Substitutions in a nanobody directed against a GIY-YIG nuclease family protein

Target, a GIY-YIG nuclease family protein from the PVC group (possibly a single domain of it): MARVSLSESISASDPRPAAYALLSASRQYIYKGACRNLKERLRDHQAGRCPKTRHRRPLELLHFEYCRDYSEALKMETFLKSGQGRKMLKSLLSE

Starting nanobody binder, numbered sequentially along the chain: DVQLVESGGGLVQPGGSLRLSCAASESIDSISSIAWYRQGPGEQRELVAVITSTGFTHYADSVKGRFTISRDNAKNMVYLLMSNLRPEDTAVYYCNRLAGDPWGQGTQVTVSS

Predicted structure:
Amino acid sequence: MARVSLSESISASDPRPAAYALLSASRQYIYKGACRNLKERLRDHQAGRCPKTRHRRPLELLHFEYCRDYSEALKMETFLKSGQGRKMLKSLLSE
Amino acid sequence: DVQLVESGGGLVQPGGSLRLSCAASESIDSISSIAWYRQGPGEQRELVAVITSTGFTHYADSVKGRFTISRDNAKNMVYLLMSNLRPEDTAVYYCNRLAGDPWGQGTQVTVSS
């Protein structure tokens, strides 16, 4: 997978509910989250406004799923945090 | 709302092949990942294969190299081509949006000599 800056991901993203995964520069840490507005949430991460990822920047958008609403995004986030979700996310790193 | 209906299951001998189909009632959201799951008797439903909106595929270790997931957007179909089937692949197979609800009826695959 070609490396894409978080700025490029923000530009390409929609202001929609989503679940997502962010990869740290070290490639040792994958943050999983859910949001009501993906574009704005990614801006928050880039700006260091999210404590859990502030010290892991620069970040890369590894994966996302747009959802119909925030409730669906929370369910998807739970999947991404599960063992099966983690395995899927790690397979994306191999690409 | 998109409904997903599984078909293509059956009885097959070990080493055989089957192609499962997942038919959508309307256009599949191109940004949604679609997955096949399976559930054996008395077991939890497990993820088998995923195809993402960008076309990336992921497989459970137990099926990697034997199963192929694909999508045909013109027909609103997702497929699971299963090759070199083993008795342990016996299960009810379900397709769904990744982490989606509700589940369909599934399609039974039985691999028996």

All structures and binding effects described here were predicted by computation, and none is an experimental observation.

1. The first mutant carried Phe56→His in the binder's CDR2, where the phenylalanine lay against target Ser91, Leu92 and Glu95. It ranked about level with the starting design, which remained the running best. The histidine kept the Leu92 contact and hydrogen-bonded to Ser91, while binder Ser32 gained a hydrogen bond to the backbone of target Phe64. These polar gains may have offset the lost packing.

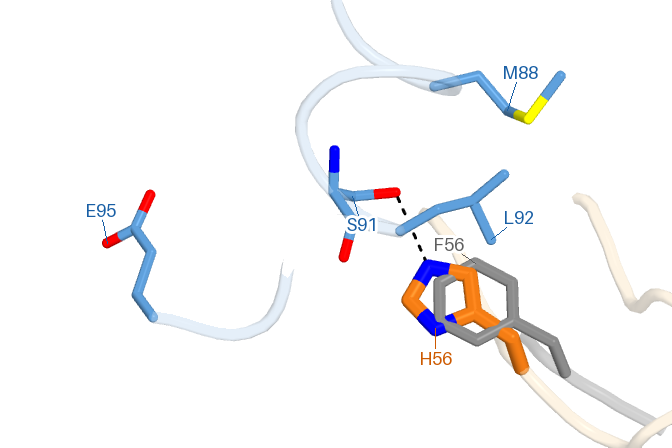
Phe56→His beside target Met88, Ser91, Leu92 and Glu95, with the old side chain gray, the new one orange and target residues blue. Here and below, any dashes link polar atoms that lie close in one sampled model; the text counts only contacts that most of the models share.

2. Ile31→Val in CDR1 was paired with Val50→Leu in CDR2. Ile31 had no consistent contact, whereas Val50 rested on target Met88. The mutant was a poorer predicted binder. Val31 only grazed target Tyr66 and Cys67, and Leu50 still met Met88, but binder Leu98, Ala99 and Asp101 lost contacts with target Met88, Phe79 and Lys75, respectively. The longer leucine may have crowded CDR3, although the valine could also have contributed.

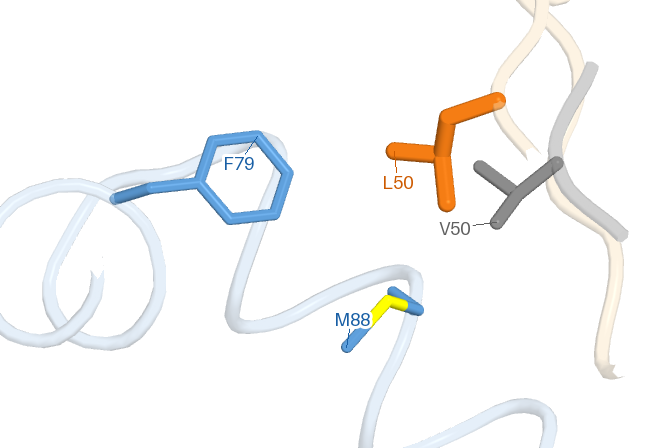
Val50→Leu with target Phe79 and Met88.

3. Val50→Ile, again opposite target Met88, was combined with Leu98→Ser in CDR3, where the leucine sat on a helical patch formed by target Met76, Phe79 and Met88. The predicted effect was strongly negative, and no reliable binding orientation emerged. A small polar serine would leave that hydrophobic patch poorly covered, a plausible cause that could not be separated from the isoleucine.

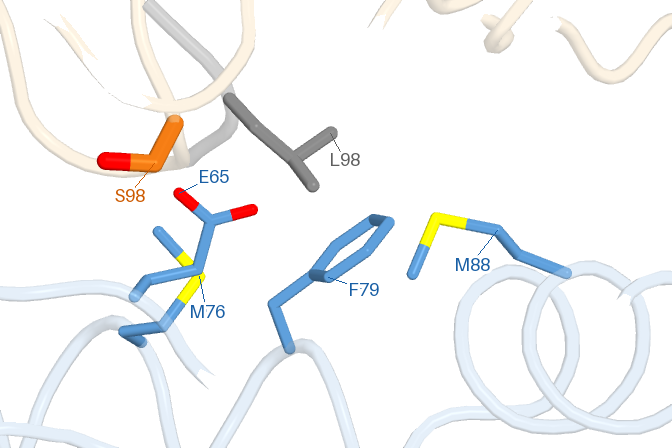
Leu98→Ser, overlaid on the earlier design's pose, with target Glu65, Met76, Phe79 and Met88.

4. The next substitutions were Ser32→Asn in CDR1 and His58→Tyr in CDR2. The serine had only brushed target Glu65, while the histidine touched target Met88 and hydrogen-bonded to Ser91. This mutant ranked higher and became the running best. Asn32 hydrogen-bonded to the backbone of target Phe64 and leaned on Glu65, Tyr58 lay across target Lys87 and Met88, and binder Arg97 gained a hydrogen bond to the backbone of target Tyr66. An amide suits exposed strand backbone and a broad ring suits long helical side chains, so either or both may have helped.

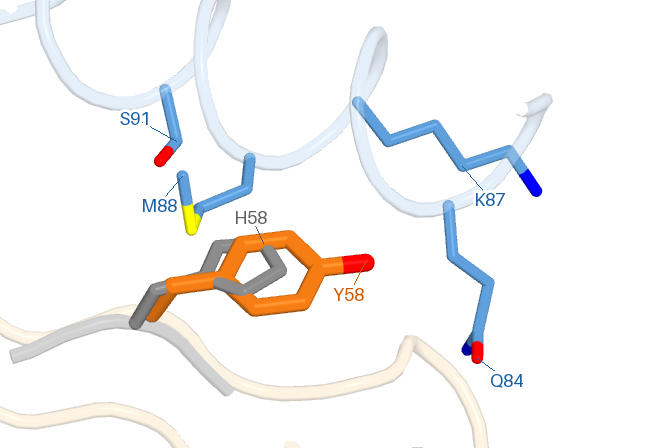
His58→Tyr with target Gln84, Lys87, Met88 and Ser91.

5. Tyr58→Met replaced the ring on target Lys87 and Met88, and Leu98→Arg replaced the leucine on target Met76, Phe79 and Met88. The result was a much poorer predicted binder that could not be placed with confidence. Burying a charge in the hydrophobic patch was probably costly, and losing the ring may have added to the penalty.

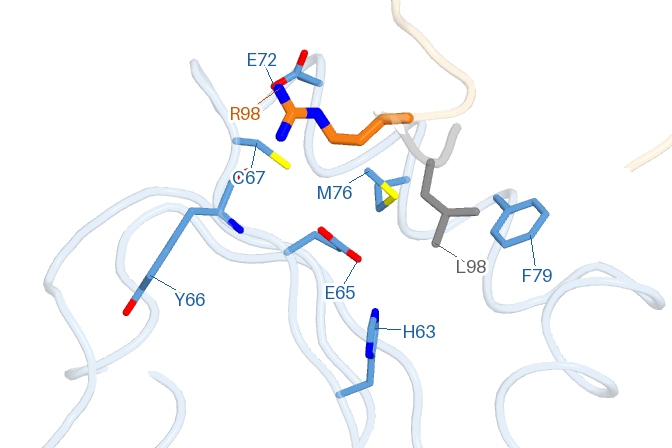
Leu98→Arg, overlaid on the earlier design's pose, with target His63, Glu65, Tyr66, Cys67, Glu72, Met76 and Phe79.

6. Tyr58→Thr altered only the binder residue spanning target Lys87 and Met88. The mutant ranked lower. Threonine reached Met88 but not Lys87, binder Arg97 lost its hydrogen bond to target Tyr66, and binder Asp101 lost its salt bridge to target Lys75. This suggested that the tyrosine's reach helped to steady the wider interface.

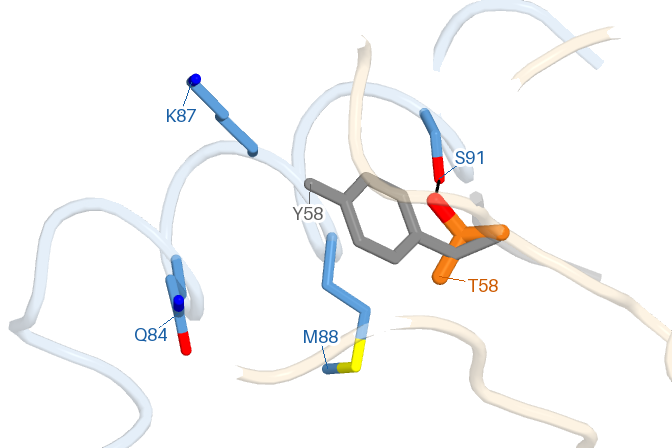
Tyr58→Thr with target Gln84, Lys87, Met88 and Ser91.

7. Asn32→Ala removed the amide at target Phe64 and Glu65, while Tyr58→Asp changed the residue on target Lys87 and Met88. The mutant ranked far lower, with no dependable model of the complex. Alanine has no side-chain hydrogen bonds to offer, and aspartate, although opposite in charge to Lys87, would cover methionine poorly. Both may have mattered.

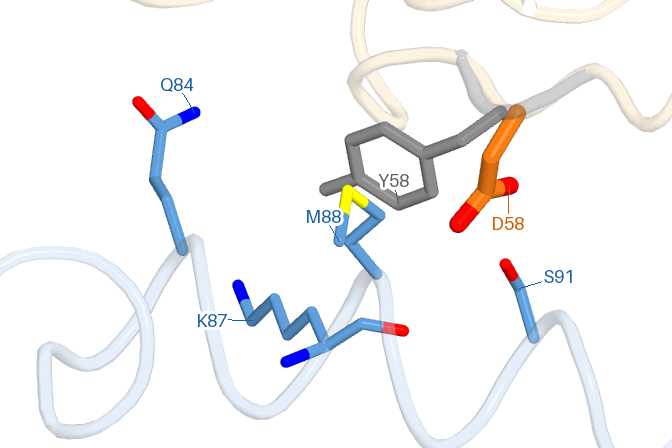
Tyr58→Asp, overlaid on the earlier design's pose, with target Gln84, Lys87, Met88 and Ser91.

8. Asn32→Pro was introduced with Leu98→Trp, at binder positions that respectively met target Phe64 and Glu65 and the patch of Met76, Phe79 and Met88. The predicted effect was sharply negative, and the binding orientation became uncertain. Proline could have distorted CDR1 as well as removing its amide, and tryptophan may have been too large for the patch.

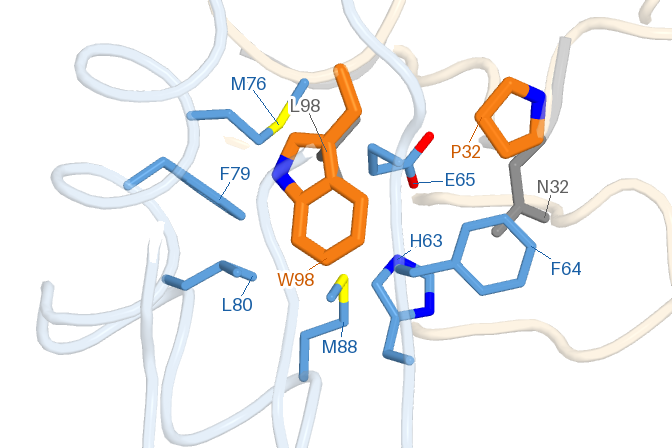
Leu98→Trp and Asn32→Pro, overlaid on the earlier design's pose, with target His63, Phe64, Glu65, Met76, Phe79, Leu80 and Met88.

9. Asn32→Asp exchanged the amide at target Phe64 and Glu65 for a carboxylate of similar size. This gave a poorer predicted binder. The backbone hydrogen bond disappeared, and the new negative charge sat close to Glu65. Repulsion and the loss of a hydrogen-bond donor were the likely reasons.

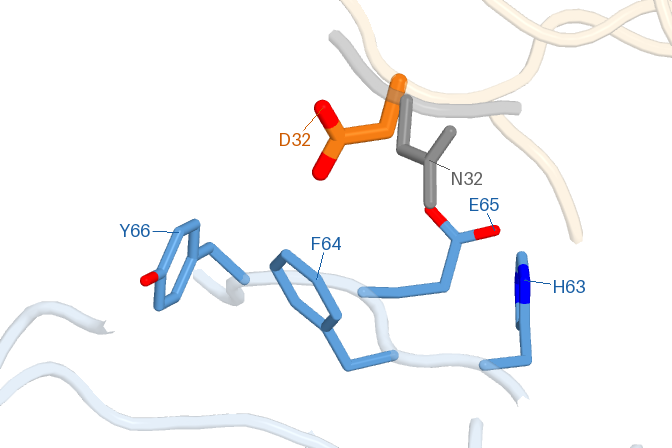
Asn32→Asp with target His63, Phe64, Glu65 and Tyr66.

10. Phe56→His was revisited, now in the presence of binder Asn32 and Tyr58, where the phenylalanine touched target Met1, Leu92 and Glu95. The predicted effect was positive, and the mutant became the running best. Histidine retained only the Leu92 contact, so the contacts did not explain the gain. The contrast with the first mutant suggested that this substitution's value depended on the surrounding sequence.

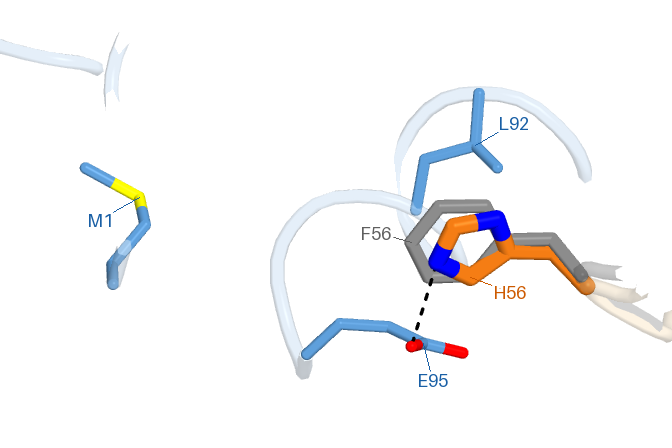
Phe56→His with target Met1, Leu92 and Glu95.

11. Ala99→Tyr and Asp101→Glu were made together in CDR3. The alanine touched target Met76 and Phe79, and the aspartate formed a salt bridge with target Lys75. A better predicted binder resulted, and both substitutions entered the running best. Tyr99 lay against Lys75 and Met76, Glu101 kept the salt bridge and added a backbone hydrogen bond with target Arg68, and binder Leu98 now also touched target Glu65. The larger ring and longer acid may have fitted the loop more closely to the target, but their shares were unresolved.

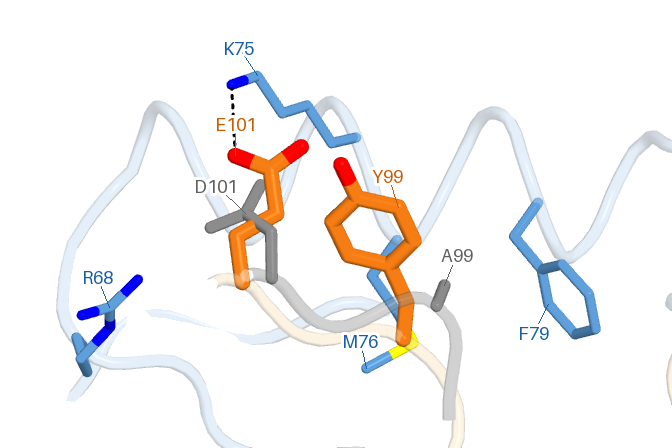
Ala99→Tyr and Asp101→Glu with target Arg68, Lys75, Met76 and Phe79.

12. Tyr99→Leu and Glu101→Ile put aliphatic side chains in place of the ring on target Lys75 and Met76 and the acid engaging target Lys75 and Arg68. The mutant ranked far lower. Leu99 met Met76 and Phe79, while Ile101 scarcely reached Arg68, leaving Lys75 without either partner. Contacts also rearranged around binder Leu47, His56 and Tyr58, and binder Ser33 lost a hydrogen bond to target His63. Added hydrophobicity apparently could not replace the interactions with the lysine.

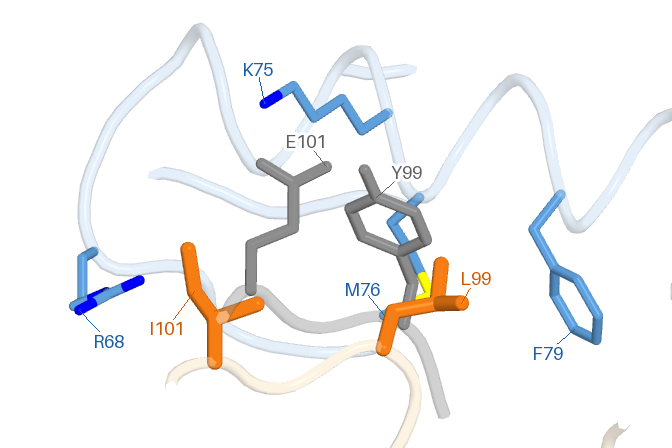
Tyr99→Leu and Glu101→Ile with target Arg68, Lys75, Met76 and Phe79.

13. His56→Phe was combined with Tyr58→Phe. In the running best, the histidine hydrogen-bonded to target Ser91 and touched Leu92, and the tyrosine covered target Lys87, Met88 and Ser91. The predicted effect was large and negative. Both phenylalanines still packed against the target, but the Ser91 hydrogen bond and the contact from position 58 to Ser91 were gone. So were the hydrogen bonds from binder Ser33 to target His63 and from the backbone of binder Leu47 to target Gln84. Polar groups on one or both rings seemed to help position the binder.

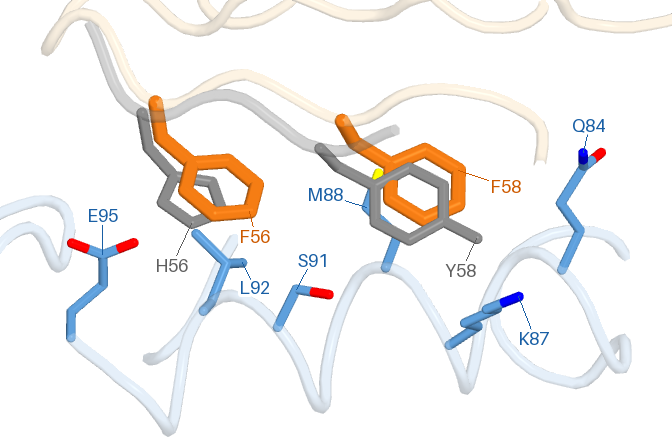
Tyr58→Phe and His56→Phe with target Gln84, Lys87, Met88, Ser91, Leu92 and Glu95.

14. Ser33→His changed a CDR1 residue that hydrogen-bonded to target His63 and Glu65, and Tyr99→Gly removed the side chain on target Lys75 and Met76. The mutant was a far poorer predicted binder, without a credible bound arrangement. Histidine may have been too bulky beside the target strand, while glycine would give up packing and could loosen CDR3.

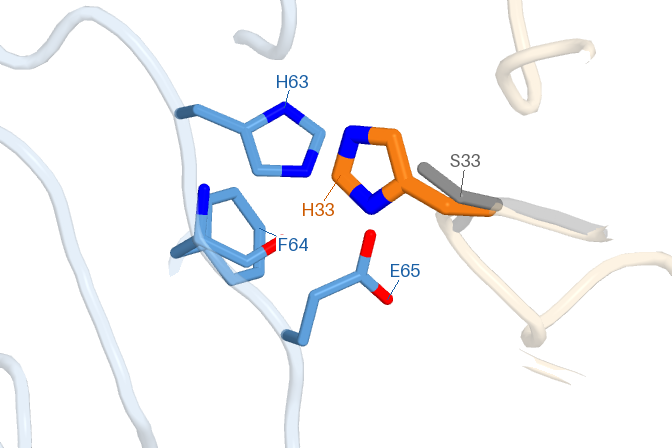
Ser33→His, overlaid on the earlier design's pose, with target His63, Phe64 and Glu65.

15. Leu98→Phe was made alone, at the binder position touching target Glu65, Met76, Phe79 and Met88. It ranked much lower. Phenylalanine met the same residues, and binder Asp61 gained a salt bridge with target Lys87, but binder Ser33, Val50 and Tyr58 lost contacts with target His63, Met88 and Ser91, respectively. The rigid ring probably displaced the neighboring contacts, implying that shape mattered here as well as hydrophobicity.

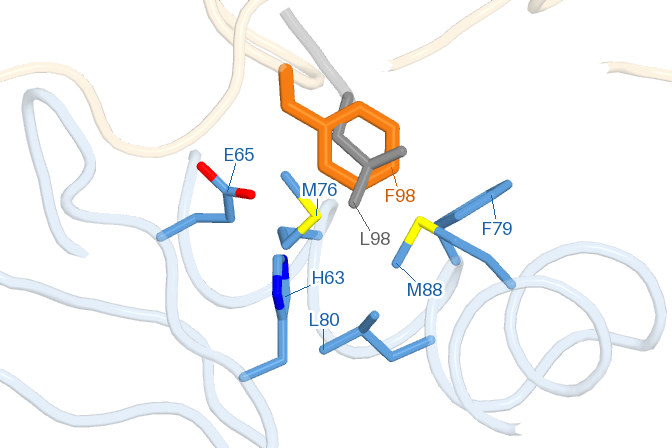
Leu98→Phe with target His63, Glu65, Met76, Phe79, Leu80 and Met88.

16. Ser30→Asp and Ser33→Lys both fell in CDR1, where Ser30 had no lasting target contact and Ser33 hydrogen-bonded to target His63 and Glu65. The predicted effect was strongly negative, and the complex could not be modelled reliably. Although lysine complements Glu65 in charge, it may have been too long for the serine's place. An effect of the aspartate could not be excluded.

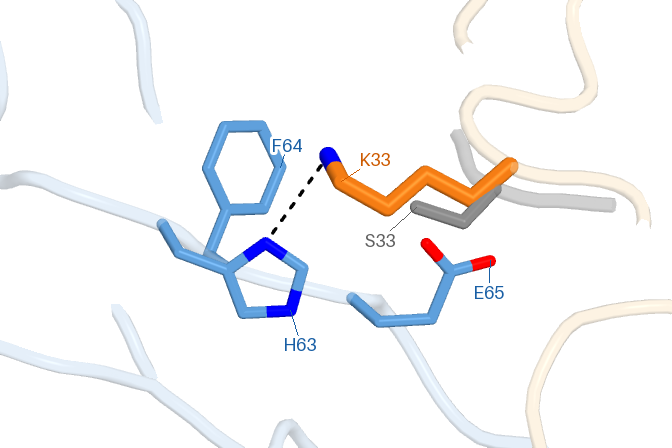
Ser33→Lys with target His63, Phe64 and Glu65.

17. Arg97→Asn accompanied Tyr99→Met in CDR3. The arginine formed a salt bridge with target Glu72 while lying near the like-charged target Arg68, and the tyrosine rested on target Lys75 and Met76. This was a much poorer predicted binder, and it shifted on the target. Asn97 made no consistent contact, whereas Met99 touched Glu72, Lys75 and Met76. Binder Asn32 moved its hydrogen bond from the backbone of target Phe64 to that of Tyr66. Losing the salt bridge may have allowed the slippage, though the methionine could share responsibility.

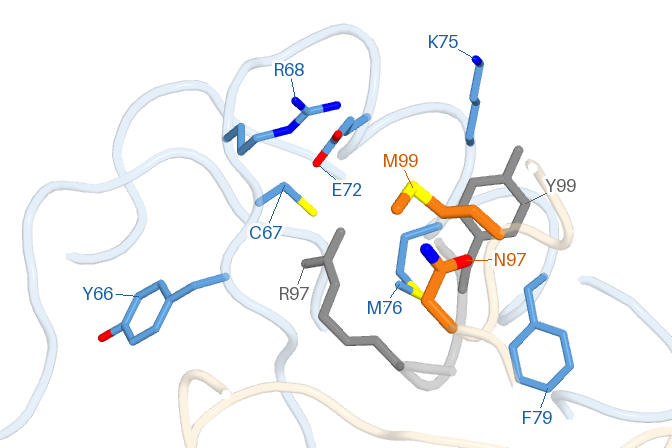
Tyr99→Met and Arg97→Asn with target Tyr66, Cys67, Arg68, Glu72, Lys75, Met76 and Phe79.

18. His56→Tyr and Tyr58→Phe altered the binder rings on target Ser91 and Leu92 and on target Lys87, Met88 and Ser91, respectively. The mutant fell far below the running best in rank. Tyr56 touched Leu92 and Glu95, and Phe58 touched Lys87 and Met88, but neither engaged Ser91, and binder Ser33 lost its hydrogen bond to target His63. As with mutant 13, the loss of the histidine, the tyrosine hydroxyl or both could have been responsible.

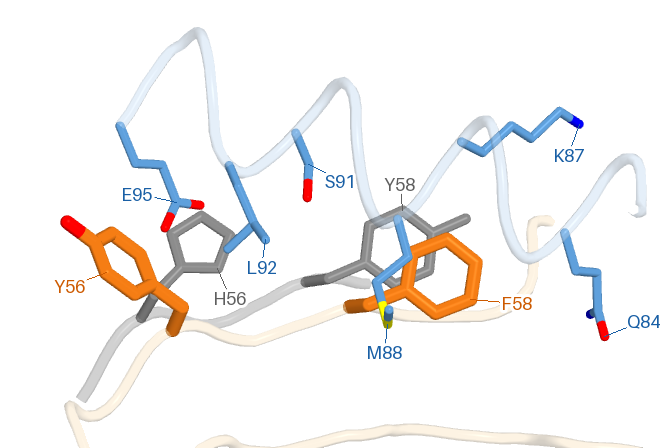
His56→Tyr and Tyr58→Phe with target Gln84, Lys87, Met88, Ser91, Leu92 and Glu95.

19. Ser30→Ile, at a binder position without a stable contact, was paired with Arg97→Lys, at the position bridging to target Glu72 near Arg68. The predicted effect was negative. Ile30 likewise made no regular contact, and Lys97 kept the salt bridge without the close approach to Arg68. Binder Leu47 gained contact with target Phe79, but binder Tyr58 and Leu98 lost target Ser91 and Met88, respectively. Charge alone may not have reproduced the arginine's geometry, although the isoleucine's role remained unknown.

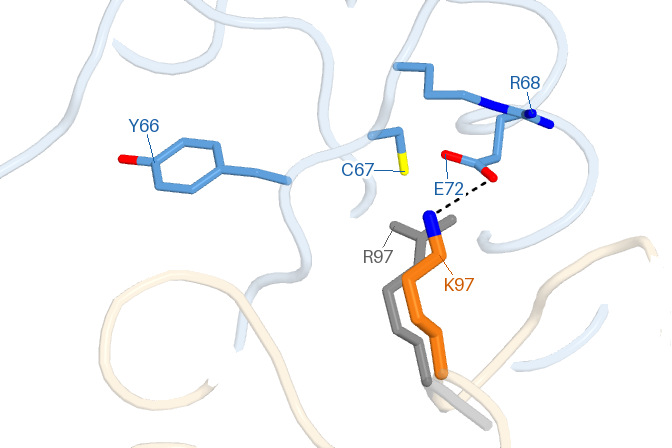
Arg97→Lys with target Tyr66, Cys67, Arg68 and Glu72.

The best design overall was mutant 11, carrying Ser32→Asn, Phe56→His, His58→Tyr, Ala99→Tyr and Asp101→Glu. It was a far better predicted binder than the starting nanobody, and its interface was modelled with confidence.

Final sequence: DVQLVESGGGLVQPGGSLRLSCAASESIDSINSIAWYRQGPGEQRELVAVITSTGHTYYADSVKGRFTISRDNAKNMVYLLMSNLRPEDTAVYYCNRLYGEPWGQGTQVTVSS

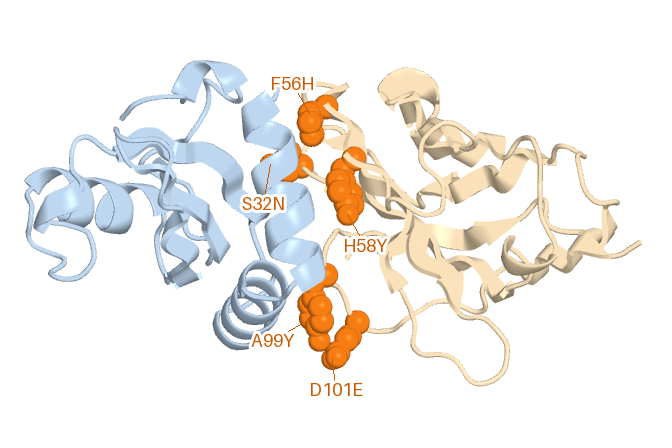
The whole final complex, with the target pale blue, the binder pale orange and side chains that differ from the start as orange spheres.

Taken together, the predictions favored a closely fitted hydrophobic center with polar contacts around it. Binder Leu98 suited the patch of target Met76, Phe79 and Met88, with Val50 beside it on Met88. Along the target strand from His63 to Glu65, they favored a neutral amide at binder position 32 and a small serine at 33. On the helical surface from target Lys87 to Leu92, they favored polar rings, His56 and Tyr58. Near target Glu72 and Lys75, the preferred arrangement had binder Arg97 and Glu101 supplying opposite charges and Tyr99 providing packing. Framework residues Asp1 and Leu47, never varied, met target Arg68 and Gln84.

The clearest substitutions to avoid, each disfavored on its own in the predictions, were phenylalanine at binder position 98, aspartate at 32 and threonine at 58. Paired substitutions argued more tentatively against other replacements for Leu98, larger residues at 33 or 50, phenylalanine at 58, and removal of the charge at 97 or 101.